User: What is the target?

Reply: It is a NUDIX domain-containing protein from Gammaproteobacteria, possibly one domain of a longer chain. The site is a largely hydrophobic face of strands and their neighbouring loops.

User: The target sequence is: MSSAEVLASVDIVALRLNPGHGLELLLIRRAQAPFAGQWALPGVLVNGRSADHSLDDAAVRALRDKARLEPAYLEQVATVGNAVRDPRGWSLSVFYLVLV

The starting nanobody, numbered sequentially, is: QVQLQESGGGLVQAGGSLRLSCAAAGRGFAILIMGWFRQAPGKEREFVGTMSMRGGATYYADSVKGRFIISRDNAKNTVYLQMNSLKPEDTAVYYCAALALDLIHGTVGLYWGQGTQVTVSS

This is the structural model for those sequences.
């Protein structure tokens, strides 16, 4: 029996330079909340059946759908996959750095 | 946990140079981005520059562009800020910051160093 059914996602670390306030982490609204201790990133499951022809497509879709932003720069910066990061089971995510 | 330790601050005459270092320590984390910020007395913390650790892409505030250079030594898990052509208005406490990914849980956190004083005399 295969347990190879793995959720695959992308997560977005989005940065914006605000000339008056410096560098802002736009992807995580909880970074502005007084209870910030864990970051929530915009992200999507990869939809290989219809929406995403590549991981970059999934990353752009995540940024547009979850943050309503257009990227000026994309970079894959890490991949994390294991059985504990998602309580539903084995998952992996490709993390992107995005400049907007 | 990621721990950041800055060093290299001090007193320098205008026109001089200093190199700051920031050493990152911690198991089970990937450092995605490192950056430098500064805070002069009575002012808000100001962005200086940042580096993508995998791709090496850099971005600088306009006030330091062309004078400050970020670099990295991967073997030492250390980033540097080379500050050239220093001006009195560069006087501040300089902070290293890192955005790091927990390789077990897939969560991202922001970590700060303690700061190092840079004083530029006229």
């Amino acid at each position: 029996m295969s347990s190879a059914e793995v959720l695959a996602s992308v997560d977005i670390v989005a940065l914006r330079l605000n000339p008056g306030h410096g560098l802002e982490l736009l992807l995580i609204r909880r970074a502005q909340a007084p209870f910030a201790g864990q970051w929530a990133l915009p992200g999507v499951l990869v939809n290989g059946r219809s929406a995403d022809h590549s991981l970059d497509d999934a990353a752009v879709r995540a940024l547009r759908d979850k943050a309503r932003l257009e990227p000026a720069y994309l970079e894959q910066v890490a991949t994390v996959g294991n059985a504990v990061r998602d309580p539903r089971g084995w998952s992996l995510s490709v993390f992107y750095l995005v400049l907007v | 946990q990621v721990q950041l330790q800055e060093s290299g601050g001090g007193l320098v005459q205008a026109g001089g140079s200093l190199r700051l270092s920031c050493a990152a320590a911690g198991r089970g984390f990937a450092i995605l981005i490192m950056g430098w910020f500064r805070q002069a007395p009575g002012k808000e913390r100001e962005f200086v520059g940042t580096m993508s650790m995998r791709g090496g892409a850099t971005y600088y505030a306009d006030s330091v562009k062309g004078r400050f250079i970020i670099s990295r030594d991967n073997a030492k898990n250390t980033v540097y800020l080379q500050m050239n052509s220093l001006k009195p208005e560069d006087t501040a406490v300089y902070y290293c910051a890192a955005l790091a990914l927990d390789l077990i849980h897939g969560t991202v956190g922001l970590y700060w160093g303690q700061g190092t004083q840079v004083t530029v005399s006229s």

How do they meet?

Reply: The binder's CDR1 covers target L15, V77 and L97, and its framework lies against L17 and L23. CDR2 hydrogen-bonds to target E75, while CDR3 reaches V80, F95 and N82. All structures and binding outcomes here are computed, not measured. Each mutant is compared with the reference, the best design so far.

User: What do R54K and G55S do in CDR2?

Reply: Predicted binding is unchanged. Lysine rests on target V77 as arginine does. Serine keeps the backbone hydrogen bond to target E75 and adds another, while binder A57 leaves target Y73. Neither mutation is kept.

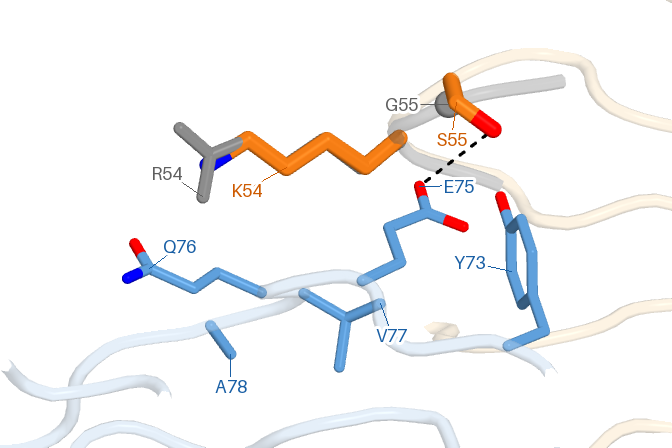
R54K and G55S near target E75 and V77, with old side chains gray, new ones orange and target residues blue. Only one of the repeated predictions is pictured each time, with dashes for its possible hydrogen bonds; the discussion ignores those that don't recur across predictions.

User: And G106W in CDR3?

Reply: It is expected to hurt. Glycine only grazes target V80 and F95, and the tryptophan mutant cannot be placed reliably. The large ring may not fit there.

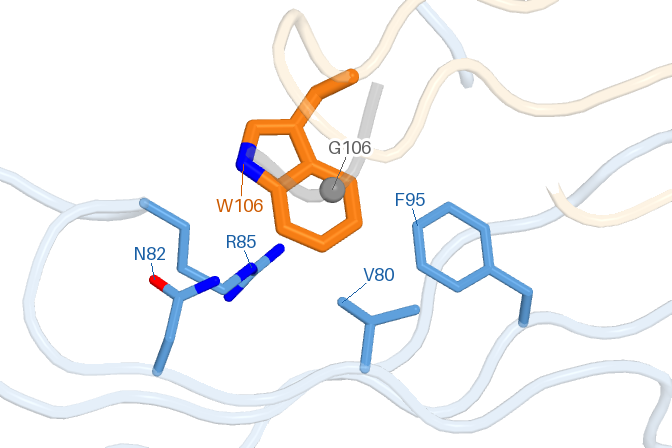
G106W beside target V80, R85 and F95.

User: What about S52G in CDR2?

Reply: This is predicted to be harmless. Serine's hydrogen bond to target E75 disappears and glycine makes no lasting contact, so the bond seems dispensable. The reference stays.

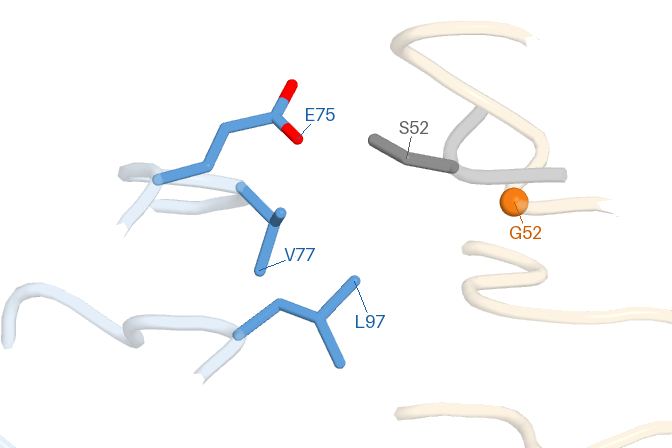
S52G near target E75 and V77.

User: How do H105E and G109D fare in CDR3?

Reply: They leave predicted binding about the same. Glutamate, like histidine, only brushes target R85, despite their opposite charges. Aspartate loses glycine's faint contact with target W39. Both positions appear peripheral, and neither change is kept.

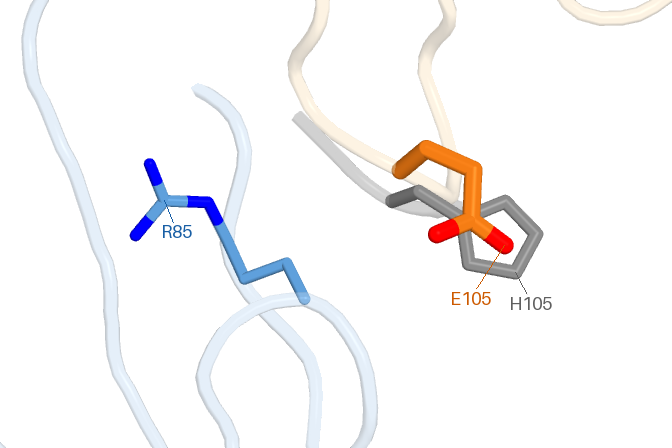
H105E beside target R85.

User: And I104V in the same loop?

Reply: Predicted binding is again unchanged, so isoleucine stays. Both residues hydrogen-bond to target N82 through the backbone, which a shorter side chain can leave intact.

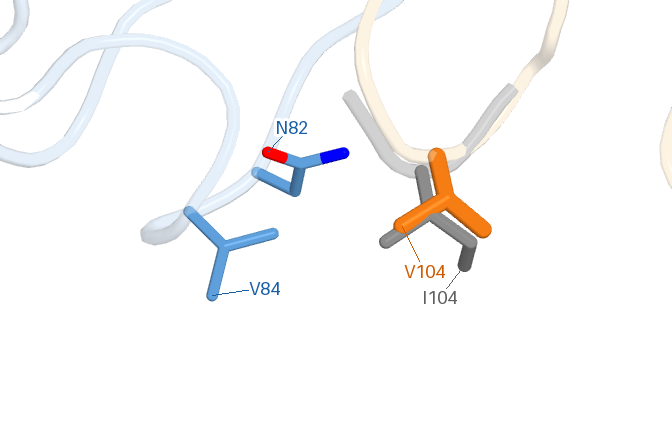
I104V near target N82 and V84.

User: What happens with L103Y and G106K?

Reply: The mutant is a far poorer predicted binder. In the reference, binder L103 makes a backbone hydrogen bond to target N82, with G106 near V80 and F95. The mutant has no dependable pose. Added bulk or lysine's charge near target R85 could be responsible.

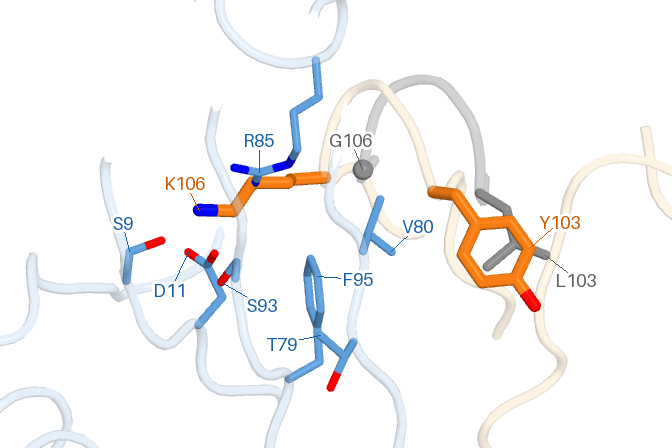
G106K and L103Y laid onto the earlier pose, near target V80, R85 and F95.

User: What about R54K with L99V in CDR3?

Reply: Predicted binding is improved, and this becomes the reference. Lysine keeps the contact with target V77, while binder residue 99 switches from target L25 to L15. Binder L32 and V108 gain target V13, and F37 replaces F47 against G22; F47 and T50 leave L23. The smaller valine may let the hydrophobic faces settle differently, though neither mutation is tested alone here.

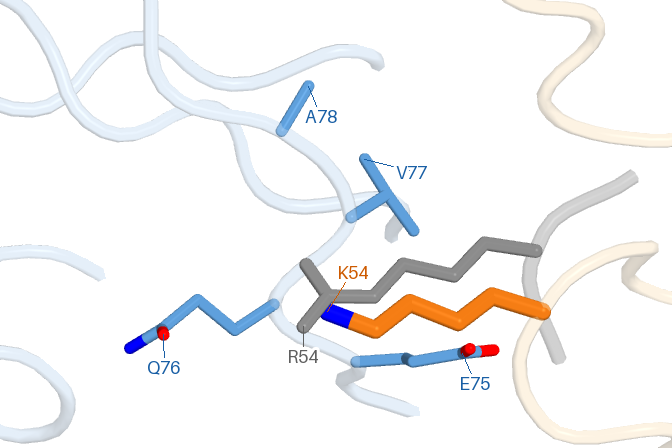
R54K near target E75, Q76 and V77.

User: And G106E?

Reply: It makes no real difference to predicted binding and is not kept. Where glycine skims target L41 and F95, glutamate lies against F95 and forms a salt bridge with R85. However, it approaches the negatively charged target D11, binder L101 leaves V80, and I104 loses its bond to N82. Gains and losses seem to cancel.

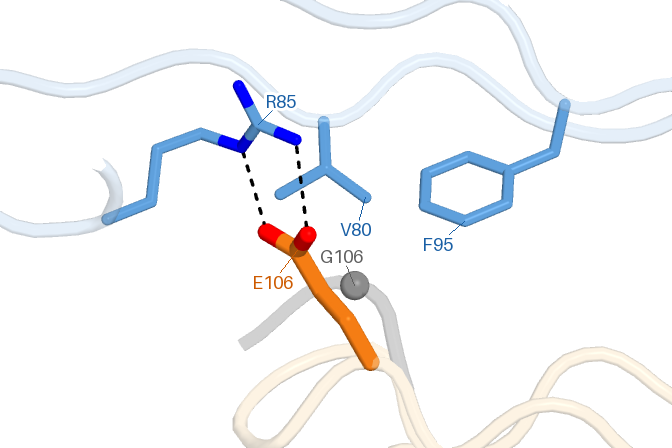
G106E with target V80, R85 and F95.

User: What does I33R do in CDR1?

Reply: It is expected to help, and it joins the reference. Isoleucine touches target L15 and L97; arginine touches target L97 and L99, plausibly using its long hydrocarbon stem. Binder K54 gains a hydrogen bond to the target's Q76 backbone, and L110 gains E24 and L25. These gains may outweigh binder L32 leaving target V13 and A57 leaving Y73.

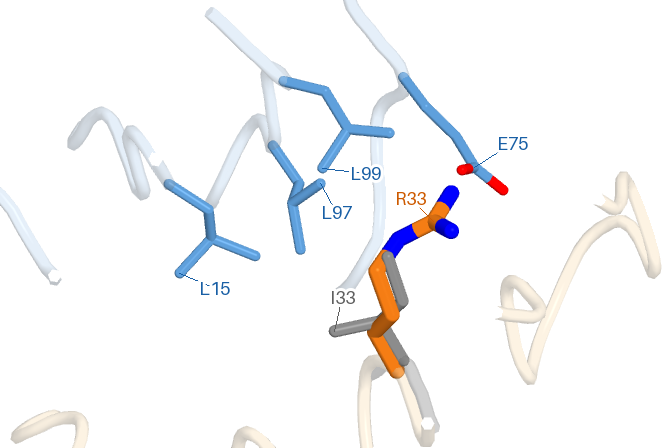
I33R among target L15, E75, L97 and L99.

User: How about L101M and V108Y in CDR3?

Reply: Together they are predicted to be very harmful. Leucine sits on target V80 and F95, and valine among V13, L25 and L41. The mutant has no reliable placement. These hydrophobic spots may need compact side chains, but the blame cannot be divided.

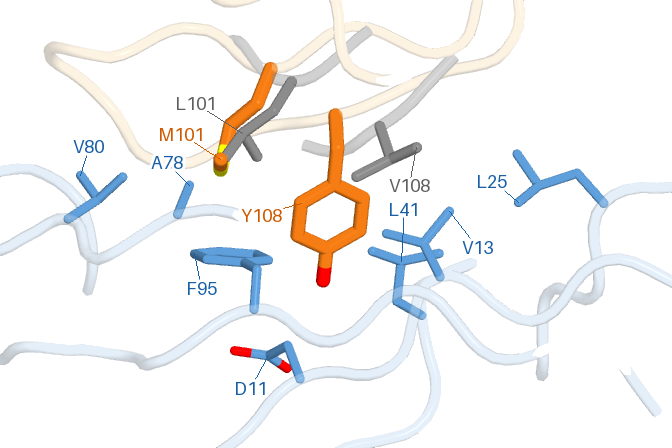
V108Y and L101M near target V13, L25, L41, V80 and F95.

User: And M53S in CDR2?

Reply: Predicted binding holds steady, as does the reference. Methionine has no stable contact, whereas serine hydrogen-bonds to target E75. Binder S52 and K54 lose their bonds to E75 and Q76, and Y59 replaces R33 against target L99. This looks like an exchange with no net gain.

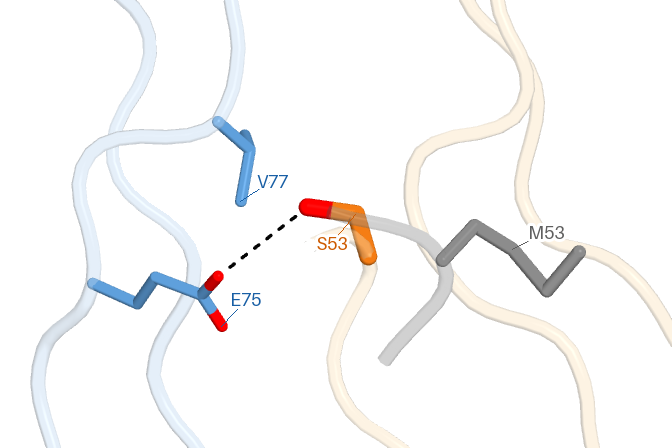
M53S near target E75 and V77.

User: What about V99L with H105Y?

Reply: Predicted binding is sharply reduced. In the reference, valine meets target L15 and histidine is at the fringe of R85. The mutant's pose is too uncertain to show what replaces those contacts.

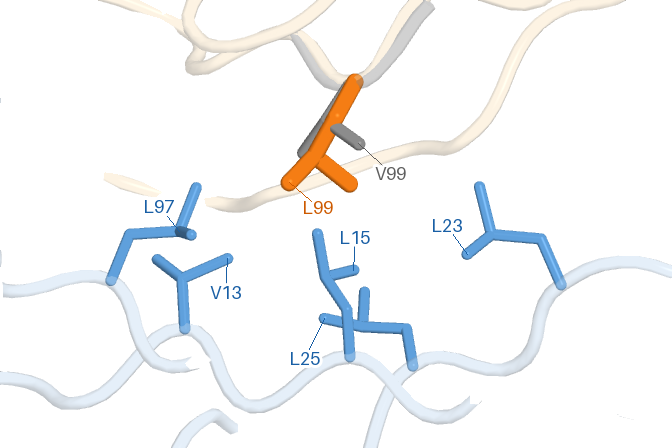
V99L laid onto the earlier pose, near target V13, L15 and L23.

User: And V99L alone?

Reply: This too is a far poorer predicted binder, with no trustworthy pose, so H105Y is not needed for the drop. Leucine is accommodated in the starting design, which suggests that the newer arrangement, with binder R33 and K54, leaves less room beside target L15.

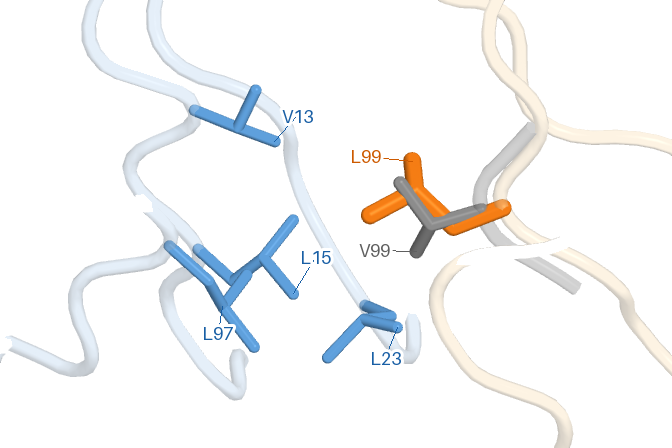
V99L near target V13, L15, L23 and L97.

User: What do L32Y in CDR1 and H105T do?

Reply: They are expected to hurt badly. Leucine rests on target V77, histidine just reaches R85, and the mutant cannot be placed with confidence. Since position 105 tolerates glutamate in the starting design, crowding by tyrosine is the likelier cause, though unproven.

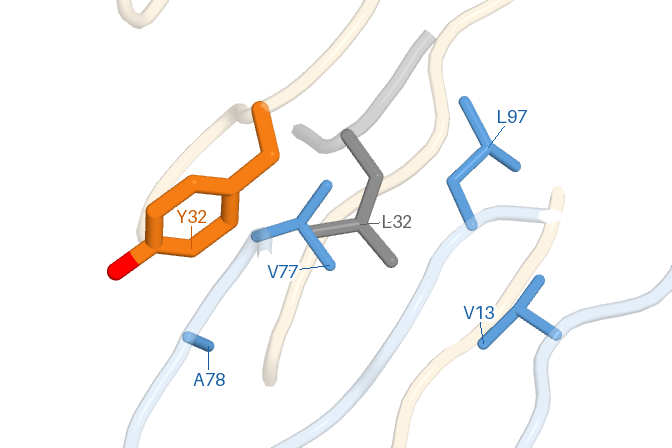
L32Y near target V13, V77 and L97.

User: How do Y59L in CDR2 and L101E fare?

Reply: Predicted binding is greatly reduced, and the pose shifts. Residue 59 trades a faint contact with target L17 for target Y73 and L99. Glutamate keeps V80 but loses F95, which binder V108 picks up. Binder R33 and F37 also lose contacts. A charge on this hydrophobic patch is plausibly costly, but it is not tested alone.

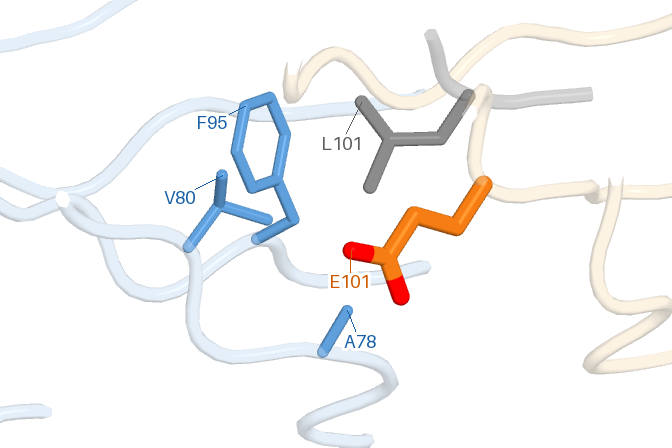
L101E beside target A78, V80 and F95.

User: What about S52V with I104V?

Reply: The pair is predicted to be very harmful. V104 keeps the backbone bond to target N82, but V52 only skims E75 where serine hydrogen-bonds, and binder R33 leaves target L99. I104V and S52G are each neutral in the starting design, so suspicion falls on valine's branched bulk at 52.

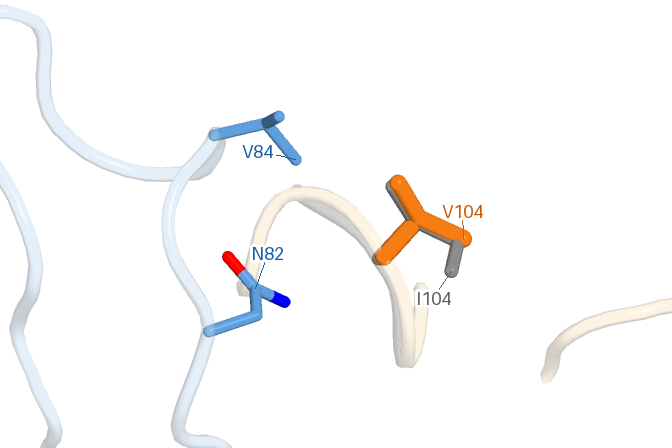
I104V with target N82 and V84.

User: And L103Y with G106I?

Reply: This is a much poorer predicted binder. Both new side chains settle on target V80, where the old residues only brush V80, N82 and F95. Binder L101 loses V80, I104 loses its N82 bond, and R33 leaves target L99. The added bulk seems to displace existing contacts.

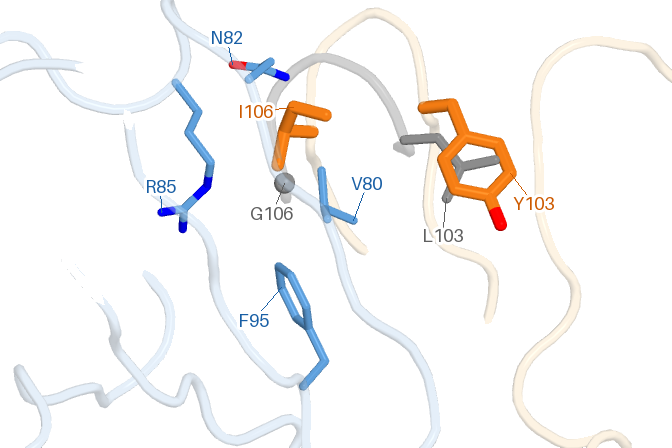
G106I and L103Y near target V80, N82 and F95.

User: What happens with Y59M and V99A?

Reply: Predicted binding is improved, and both enter the reference. Methionine lightly touches target L17, as tyrosine does, and also target L99. Alanine keeps valine's contact with target L15, and binder L32 regains V13. A smaller residue 99 may allow closer seating, though Y59M could also contribute.

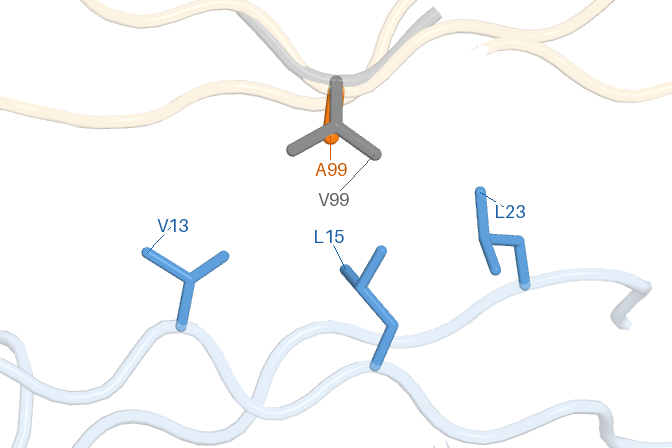
V99A near target V13, L15 and L23.

User: And L101W?

Reply: It is expected to hurt severely and is not kept. Leucine lies against target V80 and F95, while the tryptophan mutant has no credible pose. Hydrophobicity alone seems insufficient when the side chain is this large.

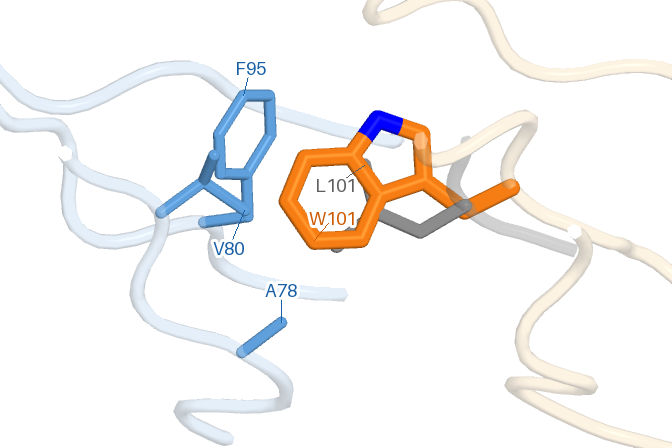
L101W near target A78, V80 and F95.

User: Which design is best overall?

Reply: The one carrying I33R, R54K, Y59M and L99A. It is a far better predicted binder than the start, with a confidently modelled interface.

Its sequence is: QVQLQESGGGLVQAGGSLRLSCAAAGRGFAILRMGWFRQAPGKEREFVGTMSMKGGATMYADSVKGRFIISRDNAKNTVYLQMNSLKPEDTAVYYCAAAALDLIHGTVGLYWGQGTQVTVSS

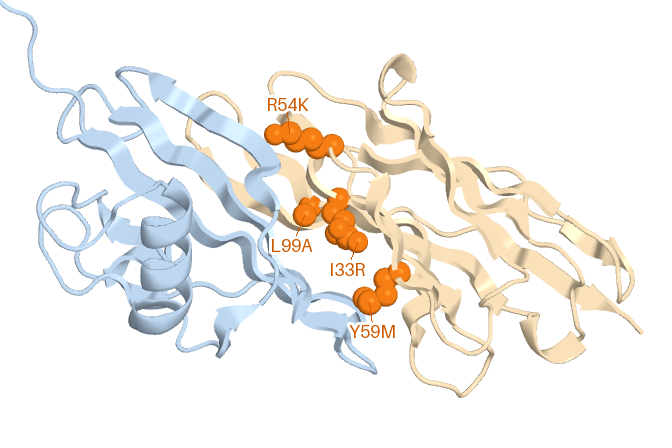
The final complex, with the target pale blue, the binder pale orange and side chains differing from the start as orange spheres.

User: What does this target want from a binder?

Reply: The predictions favor close hydrophobic coverage of its strands. That means a small binder residue 99 against target L15, L101 on V80 and F95, V108 among V13, L25 and L41, and L32 on V13, V77 and L97. Arginine's long side chain suits position 33, spanning target L15, L97 and L99. Binder F37, F47, L110 and W112 cover the stretch from target L17 to L25.

Around this core, binder S52 and G55 hydrogen-bond to target E75, K54 to the Q76 backbone, and I104 through its backbone to N82. Extra polar contacts at 53, 55 or 106 bring no net predicted gain.

The predictions argue against tryptophan at 101 or 106, and against restoring leucine at 99 once R33 and K54 are present. Paired mutations suggest, less firmly, avoiding tyrosine at 32, 103 or 108, valine at 52 and a charge at 101.